Researcher: How does a binder grip a surface that mixes acidic side chains, arginines and exposed backbone, much of it in loops? The target is a DUF5615 domain-containing protein from Cyanophyceae, and the binder is a 93-residue minibinder.

Target sequence: MRILLDECAPRPLKRELADYEIRTVTEMGWSGKKNGALLRLMNQEGFTVLLTTDQNLRYQQNLEQMDVAVIVLIAPSNRLADLVPLIPGVRDVLRTITSGQVVEVGAEQNVGEVER

Starting binder: NESARLVEETRDLLDDMVRRLISAAKRTGNEELIQAAYEIHYEAYRQYNYYKDLLYDPKYSPEQKAQFRKELREAVREIRRLYERAMRKVAAQ

This is the structural model for those sequences.
Amino acid sequence: MRILLDECAPRPLKRELADYEIRTVTEMGWSGKKNGALLRLMNQEGFTVLLTTDQNLRYQQNLEQMDVAVIVLIAPSNRLADLVPLIPGVRDVLRTITSGQVVEVGAEQNVGEVER
Amino acid sequence: NESARLVEETRDLLDDMVRRLISAAKRTGNEELIQAAYEIHYEAYRQYNYYKDLLYDPKYSPEQKAQFRKELREAVREIRRLYERAMRKVAAQ
């Protein structure tokens, strides 16, 4: 399982998942790539999970064909201090997440599946 | 230092603008305005994170960091223009 951390999320968040193979969009040289282009690059390089704060992705419908799943972080801000508390929920989701799923992990403790 | 001050001020400004825009867009119930608000949210933090990482990287010279600060200020001005345009659309609802 290779996790990609989206550009909208702070890079230091990687440290909270250091036991996983996790890379940033910038580390891969993919800055500015979004949506379909990013998902195709993920598929090509064997990334199976996108970790993001982009709430528009919860409506994405073609992820299963791309072998990608998305975890959307729902927090009061994109500050590290507001995102780190969500990491236990992210870890719970990582145990069961499969391609084509979009799962929200929020400060209000809602771990939900949006689409299958 | 000057880089850290700019980074903290930018973060506070973007947090406030994005929160206000998303809250206002949600009150309209207009899905296009809500999605546009989240696009601005994404771009704001993409730019912020990019320049924050450059400004905190010790490999860059003071002259390079001065240029990155100029670029961050320009990016913030563009985000503010997008925010103001989006808020006008929200107000027209």
């Amino acid at each position: 399982m290779r996790i990609l951390l989206d550009e909208c999320a702070p890079r230091p968040l990687k440290r909270e998942l250091a036991d996983y193979e996790i890379r940033t969009v910038t580390e891969m040289g993919w800055s500015g790539k979004k949506n379909g282009a990013l998902l195709r690059l993920m598929n090509q390089e064997g990334f199976t999970v996108l970790l993001t704060t982009d709430q528009n992705l919860r409506y994405q419908q073609n992820l299963e064909q791309m072998d990608v799943a998305v975890i959307v972080l729902i927090a009061p801000s994109n500050r590290l201090a507001d995102l780190v508390p969500l990491i236990p929920g992210v870890r719970d989701v990582l145990r069961t997440i499969t391609s084509g799923q979009v799962v929200e992990v929020g400060a209000e403790q809602n771990v939900g599946e949006v689409e299958r | 230092n000057e880089s850290a001050r700019l980074v903290e001020e930018t973060r506070d400004l973007l947090d406030d603008m994005v929160r206000r825009l998303i809250s206002a867009a949600k009150r309209t119930g207009n899905e296009e305005l809500i999605q546009a608000a989240y696009e601005i949210h994404y771009e704001a933090y993409r730019q912020y994170n990019y320049y924050k990482d450059l400004l905190y990287d010790p490999k860059y010279s003071p002259e390079q960091k001065a240029q990155f600060r100029k670029e961050l200020r320009e990016a913030v001005r563009e985000i503010r223009r997008l925010y103001e345009r989006a808020m006008r659309k929200v107000a027209a609802q």

Modeller: Polar groups that shed water need suitable partners in return. Every structure and binding effect here is computed, not measured.

Researcher: Binder Q35 hydrogen-bonds to target N56's backbone, while binder Y42 bonds to target D6 and lies against C8, K34 and D54. Should I expect Q35->L with Y42->Q to boost binding?

Modeller: No, expect a steep decline. No reliable bound arrangement emerges. Leucine cannot make glutamine's side-chain hydrogen bond, and glutamine lacks tyrosine's broad ring, so either could be responsible.

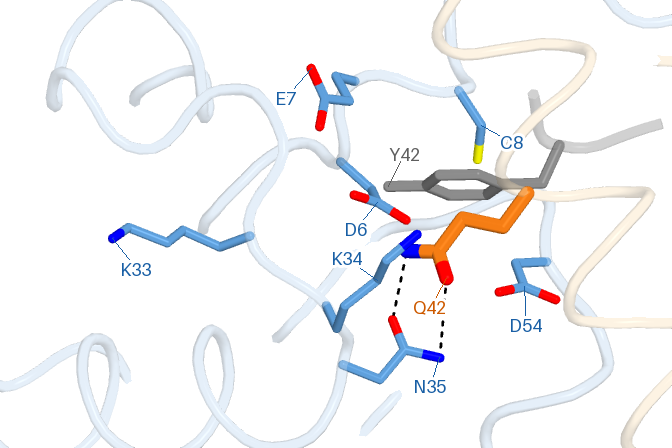
Y42->Q near target D6, C8 and D54, with the old side chain gray, the new orange and target residues blue. Dashes in these pictures mark polar contacts in a single prediction; the text goes by what most predictions agree on, which may be fewer bonds.

Researcher: Binder R11 rests against target R79; binder Y50 has no lasting contact. Does the variant with R11->Q and Y50->K gain or lose affinity?

Modeller: It gains predicted affinity and becomes the reference, the design that subsequent mutations build on. Q11 still touches target R79, probably benefiting from the removal of repulsion between positive charges, though K50 may contribute.

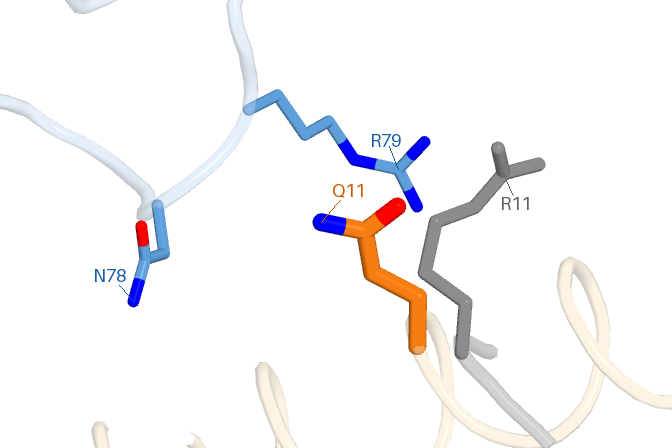
R11->Q beside target N78 and R79.

Researcher: Binder Y42 touches target D6, C8 and D54; binder K59, in a loop, has no steady partner. Does Y42->K with K59->S impair binding?

Modeller: No, it improves predicted binding, and both mutations are kept. K42 forms salt bridges with target D6 and D54, hydrogen-bonds to target N35 and still meets C8. A positive charge between two acids plausibly explains the gain, although S59 arrives with it.

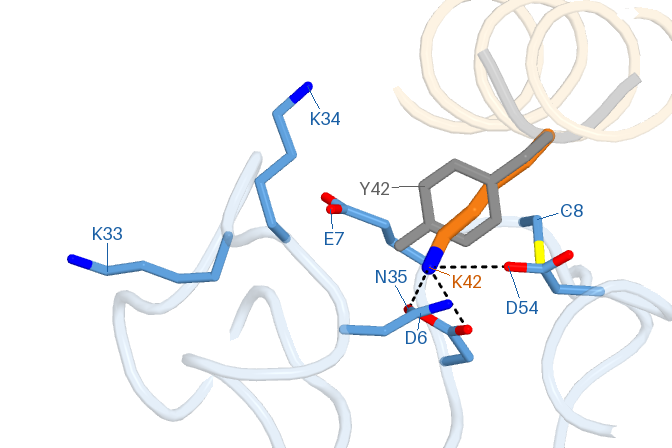
Y42->K among target D6, C8, N35 and D54.

Researcher: Binder E39 grazes target N56, and binder D53 forms a salt bridge with target R11. Would the variant with E39->A and D53->K bind better or worse?

Modeller: Far worse than the reference, by prediction. Its placement is uncertain, but lysine facing the target's arginine would likely turn attraction into repulsion.

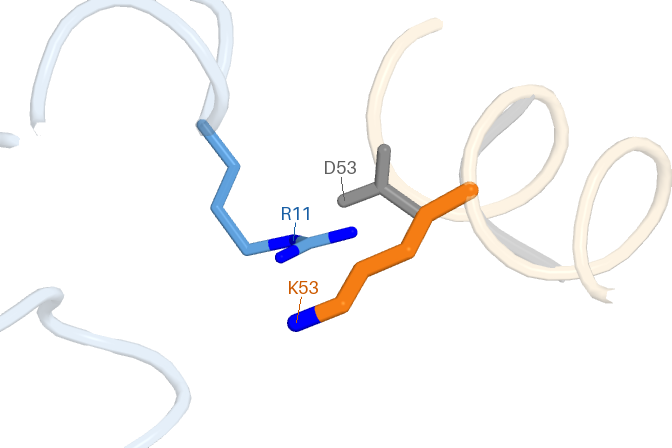
D53->K near target R11, with the variant laid onto the earlier design's pose.

Researcher: Binder K42 pairs with the target's acids, and binder Y45 lies against target C8 and N78. Is the variant with K42->W and Y45->Q worse at binding?

Modeller: Yes, predicted to be much worse, with no dependable docking. Tryptophan adds bulk and removes the charge, while glutamine gives up a ring; either may matter.

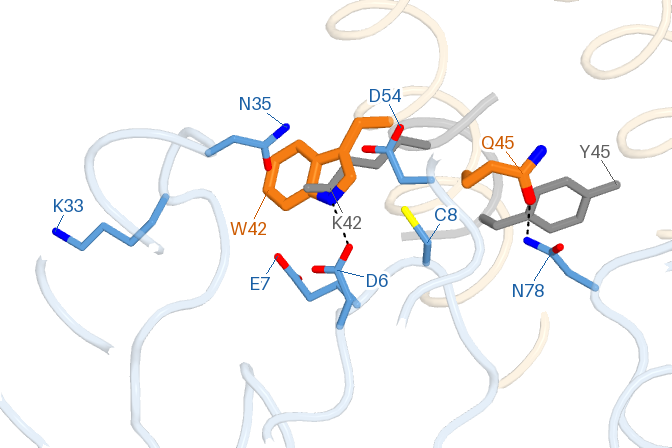
K42->W and Y45->Q near target D6, C8, D54 and N78.

Researcher: Binder D12 forms a salt bridge with target R79. Should I expect a boost from D12->N plus Y45->F, at the ring touching target C8 and N78?

Modeller: No, expect about the same binding, so the reference stays. N12 hydrogen-bonds to target R79, though binder Q11 and D15 lose their bonds to it. F45 keeps both contacts, suggesting the hydroxyl is dispensable.

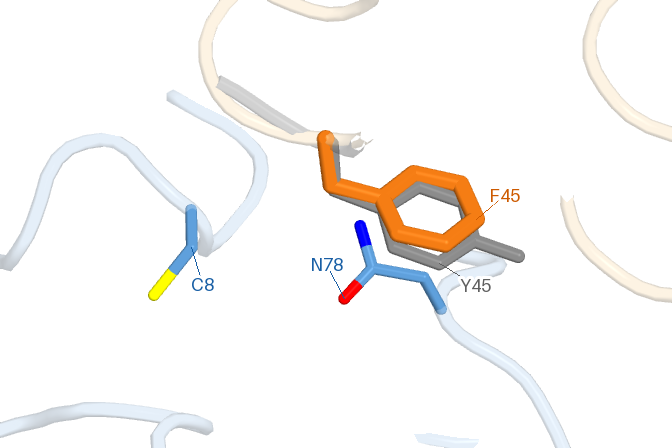
Y45->F beside target C8 and N78.

Researcher: Binder E31 hydrogen-bonds to target Y59, and binder D53 pairs with target R11. Explain whether E31->R with D53->G gains or loses affinity.

Modeller: It loses predicted affinity. R31 leans on target Y59 without the hydrogen bond, and G53 scarcely reaches target R11. The lost bonds probably cost something, and glycine may also loosen the helix.

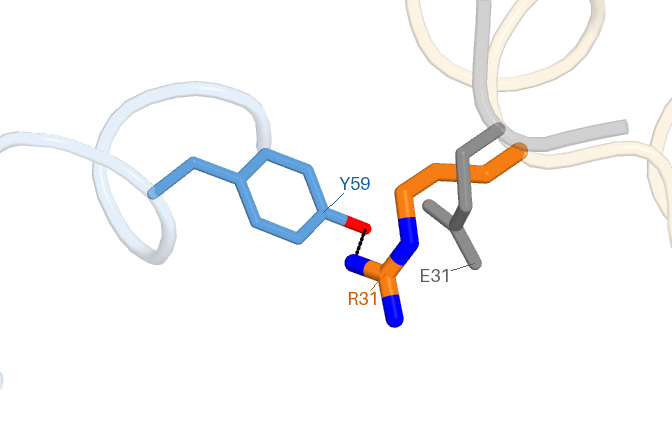
E31->R beside target Y59.

Researcher: Binder E8 has a salt bridge to target R79, and binder Y45 meets target C8 and N78. Does E8->D with Y45->F impair binding?

Modeller: No, modelled binding is left intact, and the reference stays. Both new residues preserve those contacts. Binder D15 shifts from target R79 to S77 and N78's backbone, perhaps offsetting contacts lost elsewhere.

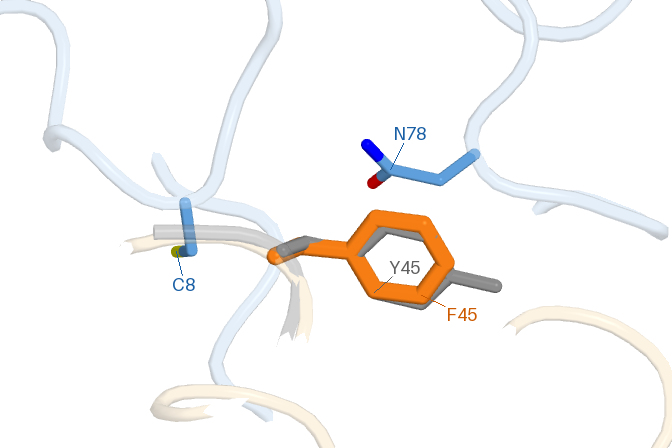
Y45->F with target C8 and N78.

Researcher: Binder Q35 bonds to target N56's backbone and touches Y59. Would Q35->D bind better or worse, combined with Y45->F beside target C8 and N78?

Modeller: Far worse than the reference, in the prediction. D35 only brushes target N56, and binder E31 loses its bond to target Y59. F45 keeps its contacts and is tolerated in other variants, which implicates aspartate: it is shorter and cannot donate glutamine's hydrogen bond.

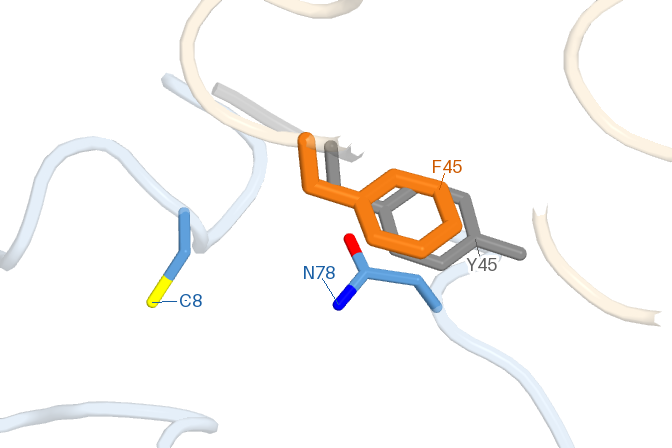
Y45->F next to target C8 and N78.

Researcher: Binder D15 pairs with target R79, and binder K42 with target D6 and D54. Is the variant with D15->E and K42->Q worse at binding?

Modeller: Yes, computed binding is far worse. E15 retains its salt bridge. Q42 hydrogen-bonds to target D6 and touches C8 and D54, but its missing charge is the likelier cause.

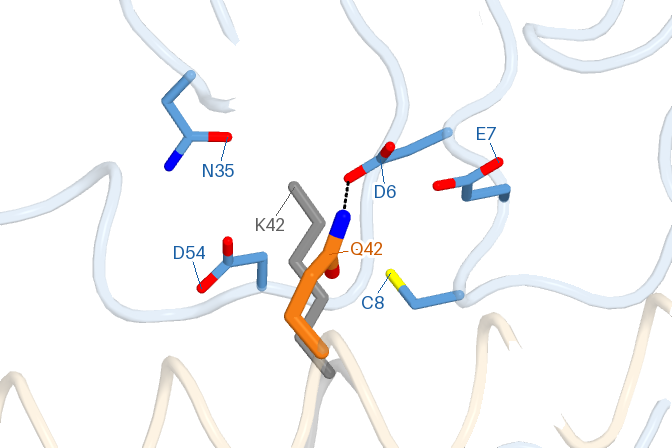
K42->Q among target D6, C8, N35 and D54.

Researcher: Binder Y45 contacts target C8 and N78, and binder D53 pairs with target R11. Should I expect Y45->H with D53->E to boost binding?

Modeller: No, expect a large decline. H45 keeps the same neighbours, E53 touches target R11 without a salt bridge, and binder E8 loses its bridge to target R79. Glutamate's extra length may spoil the pairing, or the smaller, more polar ring may fit poorly.

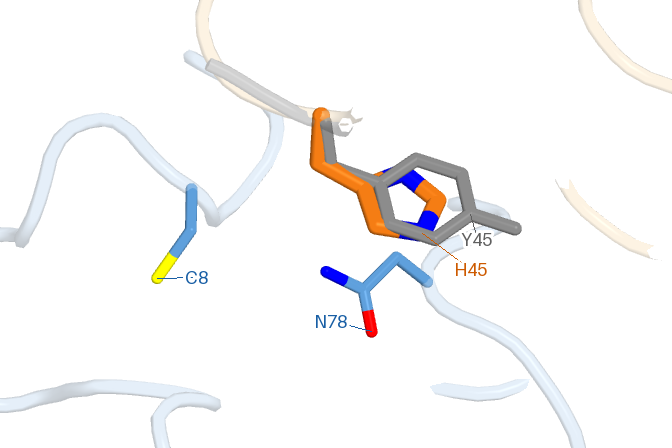
Y45->H beside target C8 and N78.

Researcher: Binder D15 and K42 make salt bridges, to target R79 and to target D6 and D54 respectively. Explain whether D15->L with K42->Y gains or loses affinity.

Modeller: It loses predicted affinity. L15 meets target S77, and Y42 hydrogen-bonds to target D6. New bonds from binder R19 and R46 to target P76 and E7 apparently fail to repay the lost charge pairs.

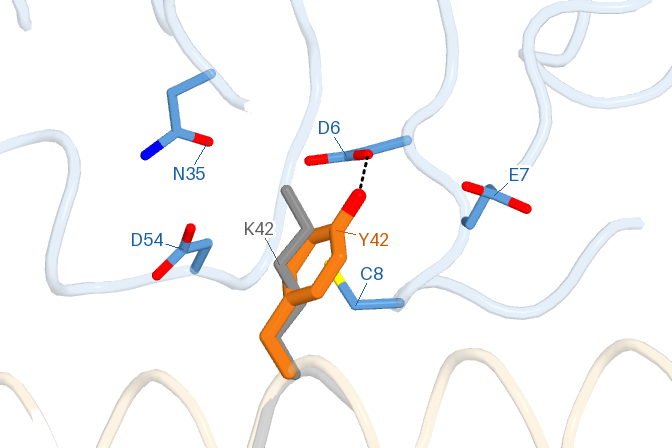
K42->Y among target D6, C8 and D54.

Researcher: Binder H41 rests against target T53, while binder D15 pairs with target R79. Does D15->E with H41->R impair binding?

Modeller: No, it improves predicted binding, and this variant becomes the reference. E15 touches target S77 and bonds to N78's backbone, while R41 bonds to target T53's backbone. Binder R46 gains a salt bridge with target E7, though binder E8 loses its own. The longer side chains may reach backbone partners better, but their contributions cannot be separated.

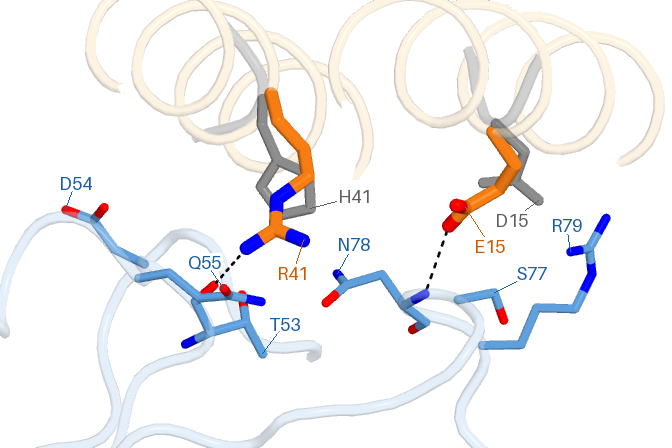
D15->E and H41->R near target T53, S77, N78 and R79.

Researcher: Binder Q35 and R41 bond to the target backbone at N56 and T53. Would the variant with Q35->N and R41->T bind better or worse?

Modeller: Far worse than the reference, as modelled. Binder N35 keeps the backbone bond but no longer nestles against target N56 and Y59, and T41 finds no lasting partner. Both may be too short.

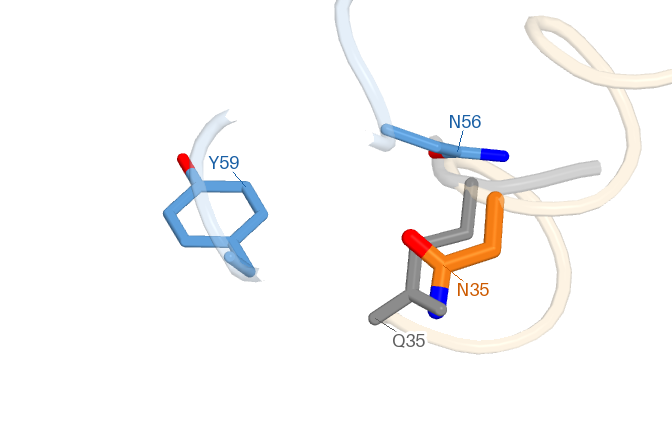
Q35->N beside target N56 and Y59.

Researcher: Binder E31 bonds to target Y59, and binder N49 to the backbone of target E7, C8 and A9. Is the variant with E31->I and N49->Y worse at binding?

Modeller: Yes, predicted to be worse. I31 touches target Y59, while Y49 spreads over target C8, A9 and P10 and bonds to N78's backbone. That added surface may not replace asparagine's hydrogen bonds.

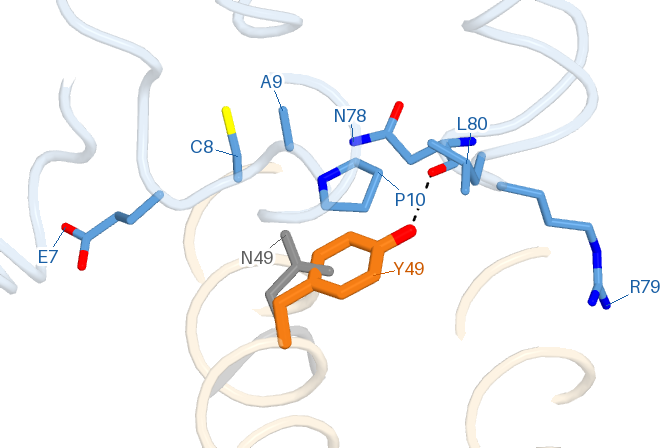
N49->Y near target E7, C8, A9, P10 and N78.

Researcher: Binder E31 bonds to target Y59, and binder K42 now engages target C8, N35 and D54. Should I expect E31->L with K42->Y to boost binding?

Modeller: No, expect little change; neither mutation is kept. L31 rests on target Y59, while Y42 bonds to target D6 and contacts C8, K34 and D54. Packing may compensate for the lost polar bonds, so lysine appears replaceable in this setting.

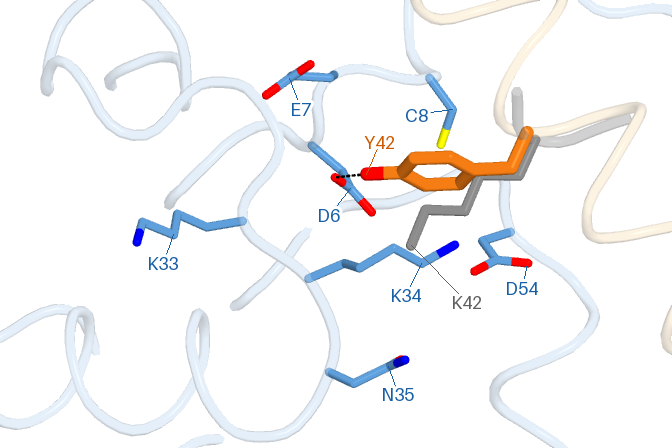
K42->Y among target D6, C8, K34 and D54.

Researcher: Binder D12 pairs with target R79, and binder Y45 sits against target C8 and N78. Explain whether D12->N with Y45->K gains or loses affinity.

Modeller: It loses a great deal of predicted affinity, leaving no trustworthy complex. Since N12 is tolerated alongside F45 in an earlier variant, swapping the ring for a charged chain is the likelier problem.

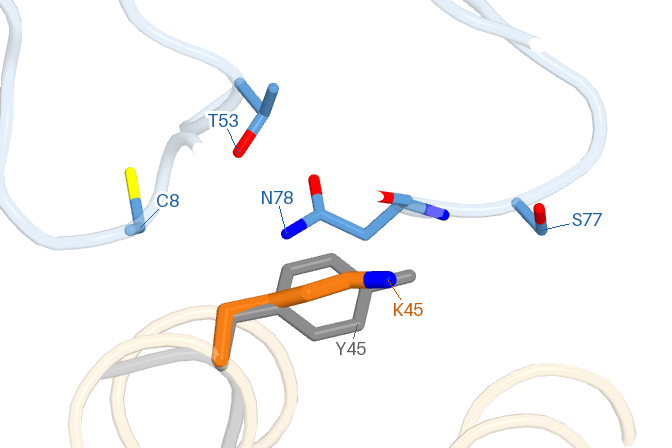
Y45->K near target C8 and N78, with the variant laid onto the earlier design's pose.

Researcher: Which design comes out best overall?

Modeller: The one carrying R11->Q, D15->E, H41->R, Y42->K, Y50->K and K59->S. It is predicted to bind far better than the start, with a confidently modelled interface.

Final binder: NESARLVEETQDLLEDMVRRLISAAKRTGNEELIQAAYEIRKEAYRQYNKYKDLLYDPSYSPEQKAQFRKELREAVREIRRLYERAMRKVAAQ

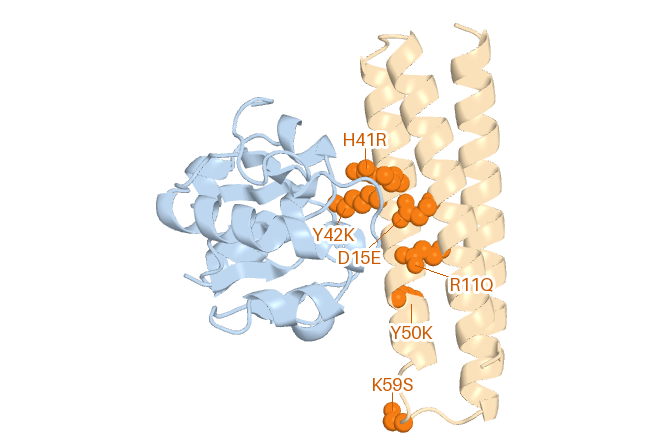
The final complex, with the target pale blue, the binder pale orange and side chains that differ from the start as orange spheres.

Researcher: What does this target want from a binder?

Modeller: Mutations come in pairs here, so individual preferences are inferences. On the binder's second helix, the predictions favor glutamine at 35 for target N56 and Y59, arginine at 41 for target T53's backbone, and tyrosine or phenylalanine at 45 against target C8 and N78. Lysine at 42 suits the target's acids, with tyrosine workable in some settings. Asparagine at 49 serves the target backbone from E7 to A9, and aspartate at 53 pairs with target R11. Binder Y38 and R46 also make contacts but are never varied.

On the first helix, they favor neutral glutamine at 11 beside target R79, aspartate or asparagine at 12, and glutamate at 15 reaching target N78's backbone. They argue against a positive charge facing either target arginine, shorter side chains at 35 and 41, glutamine or tryptophan at 42, glutamine, histidine or lysine at 45, and trading the backbone bonds at 49 for bulk.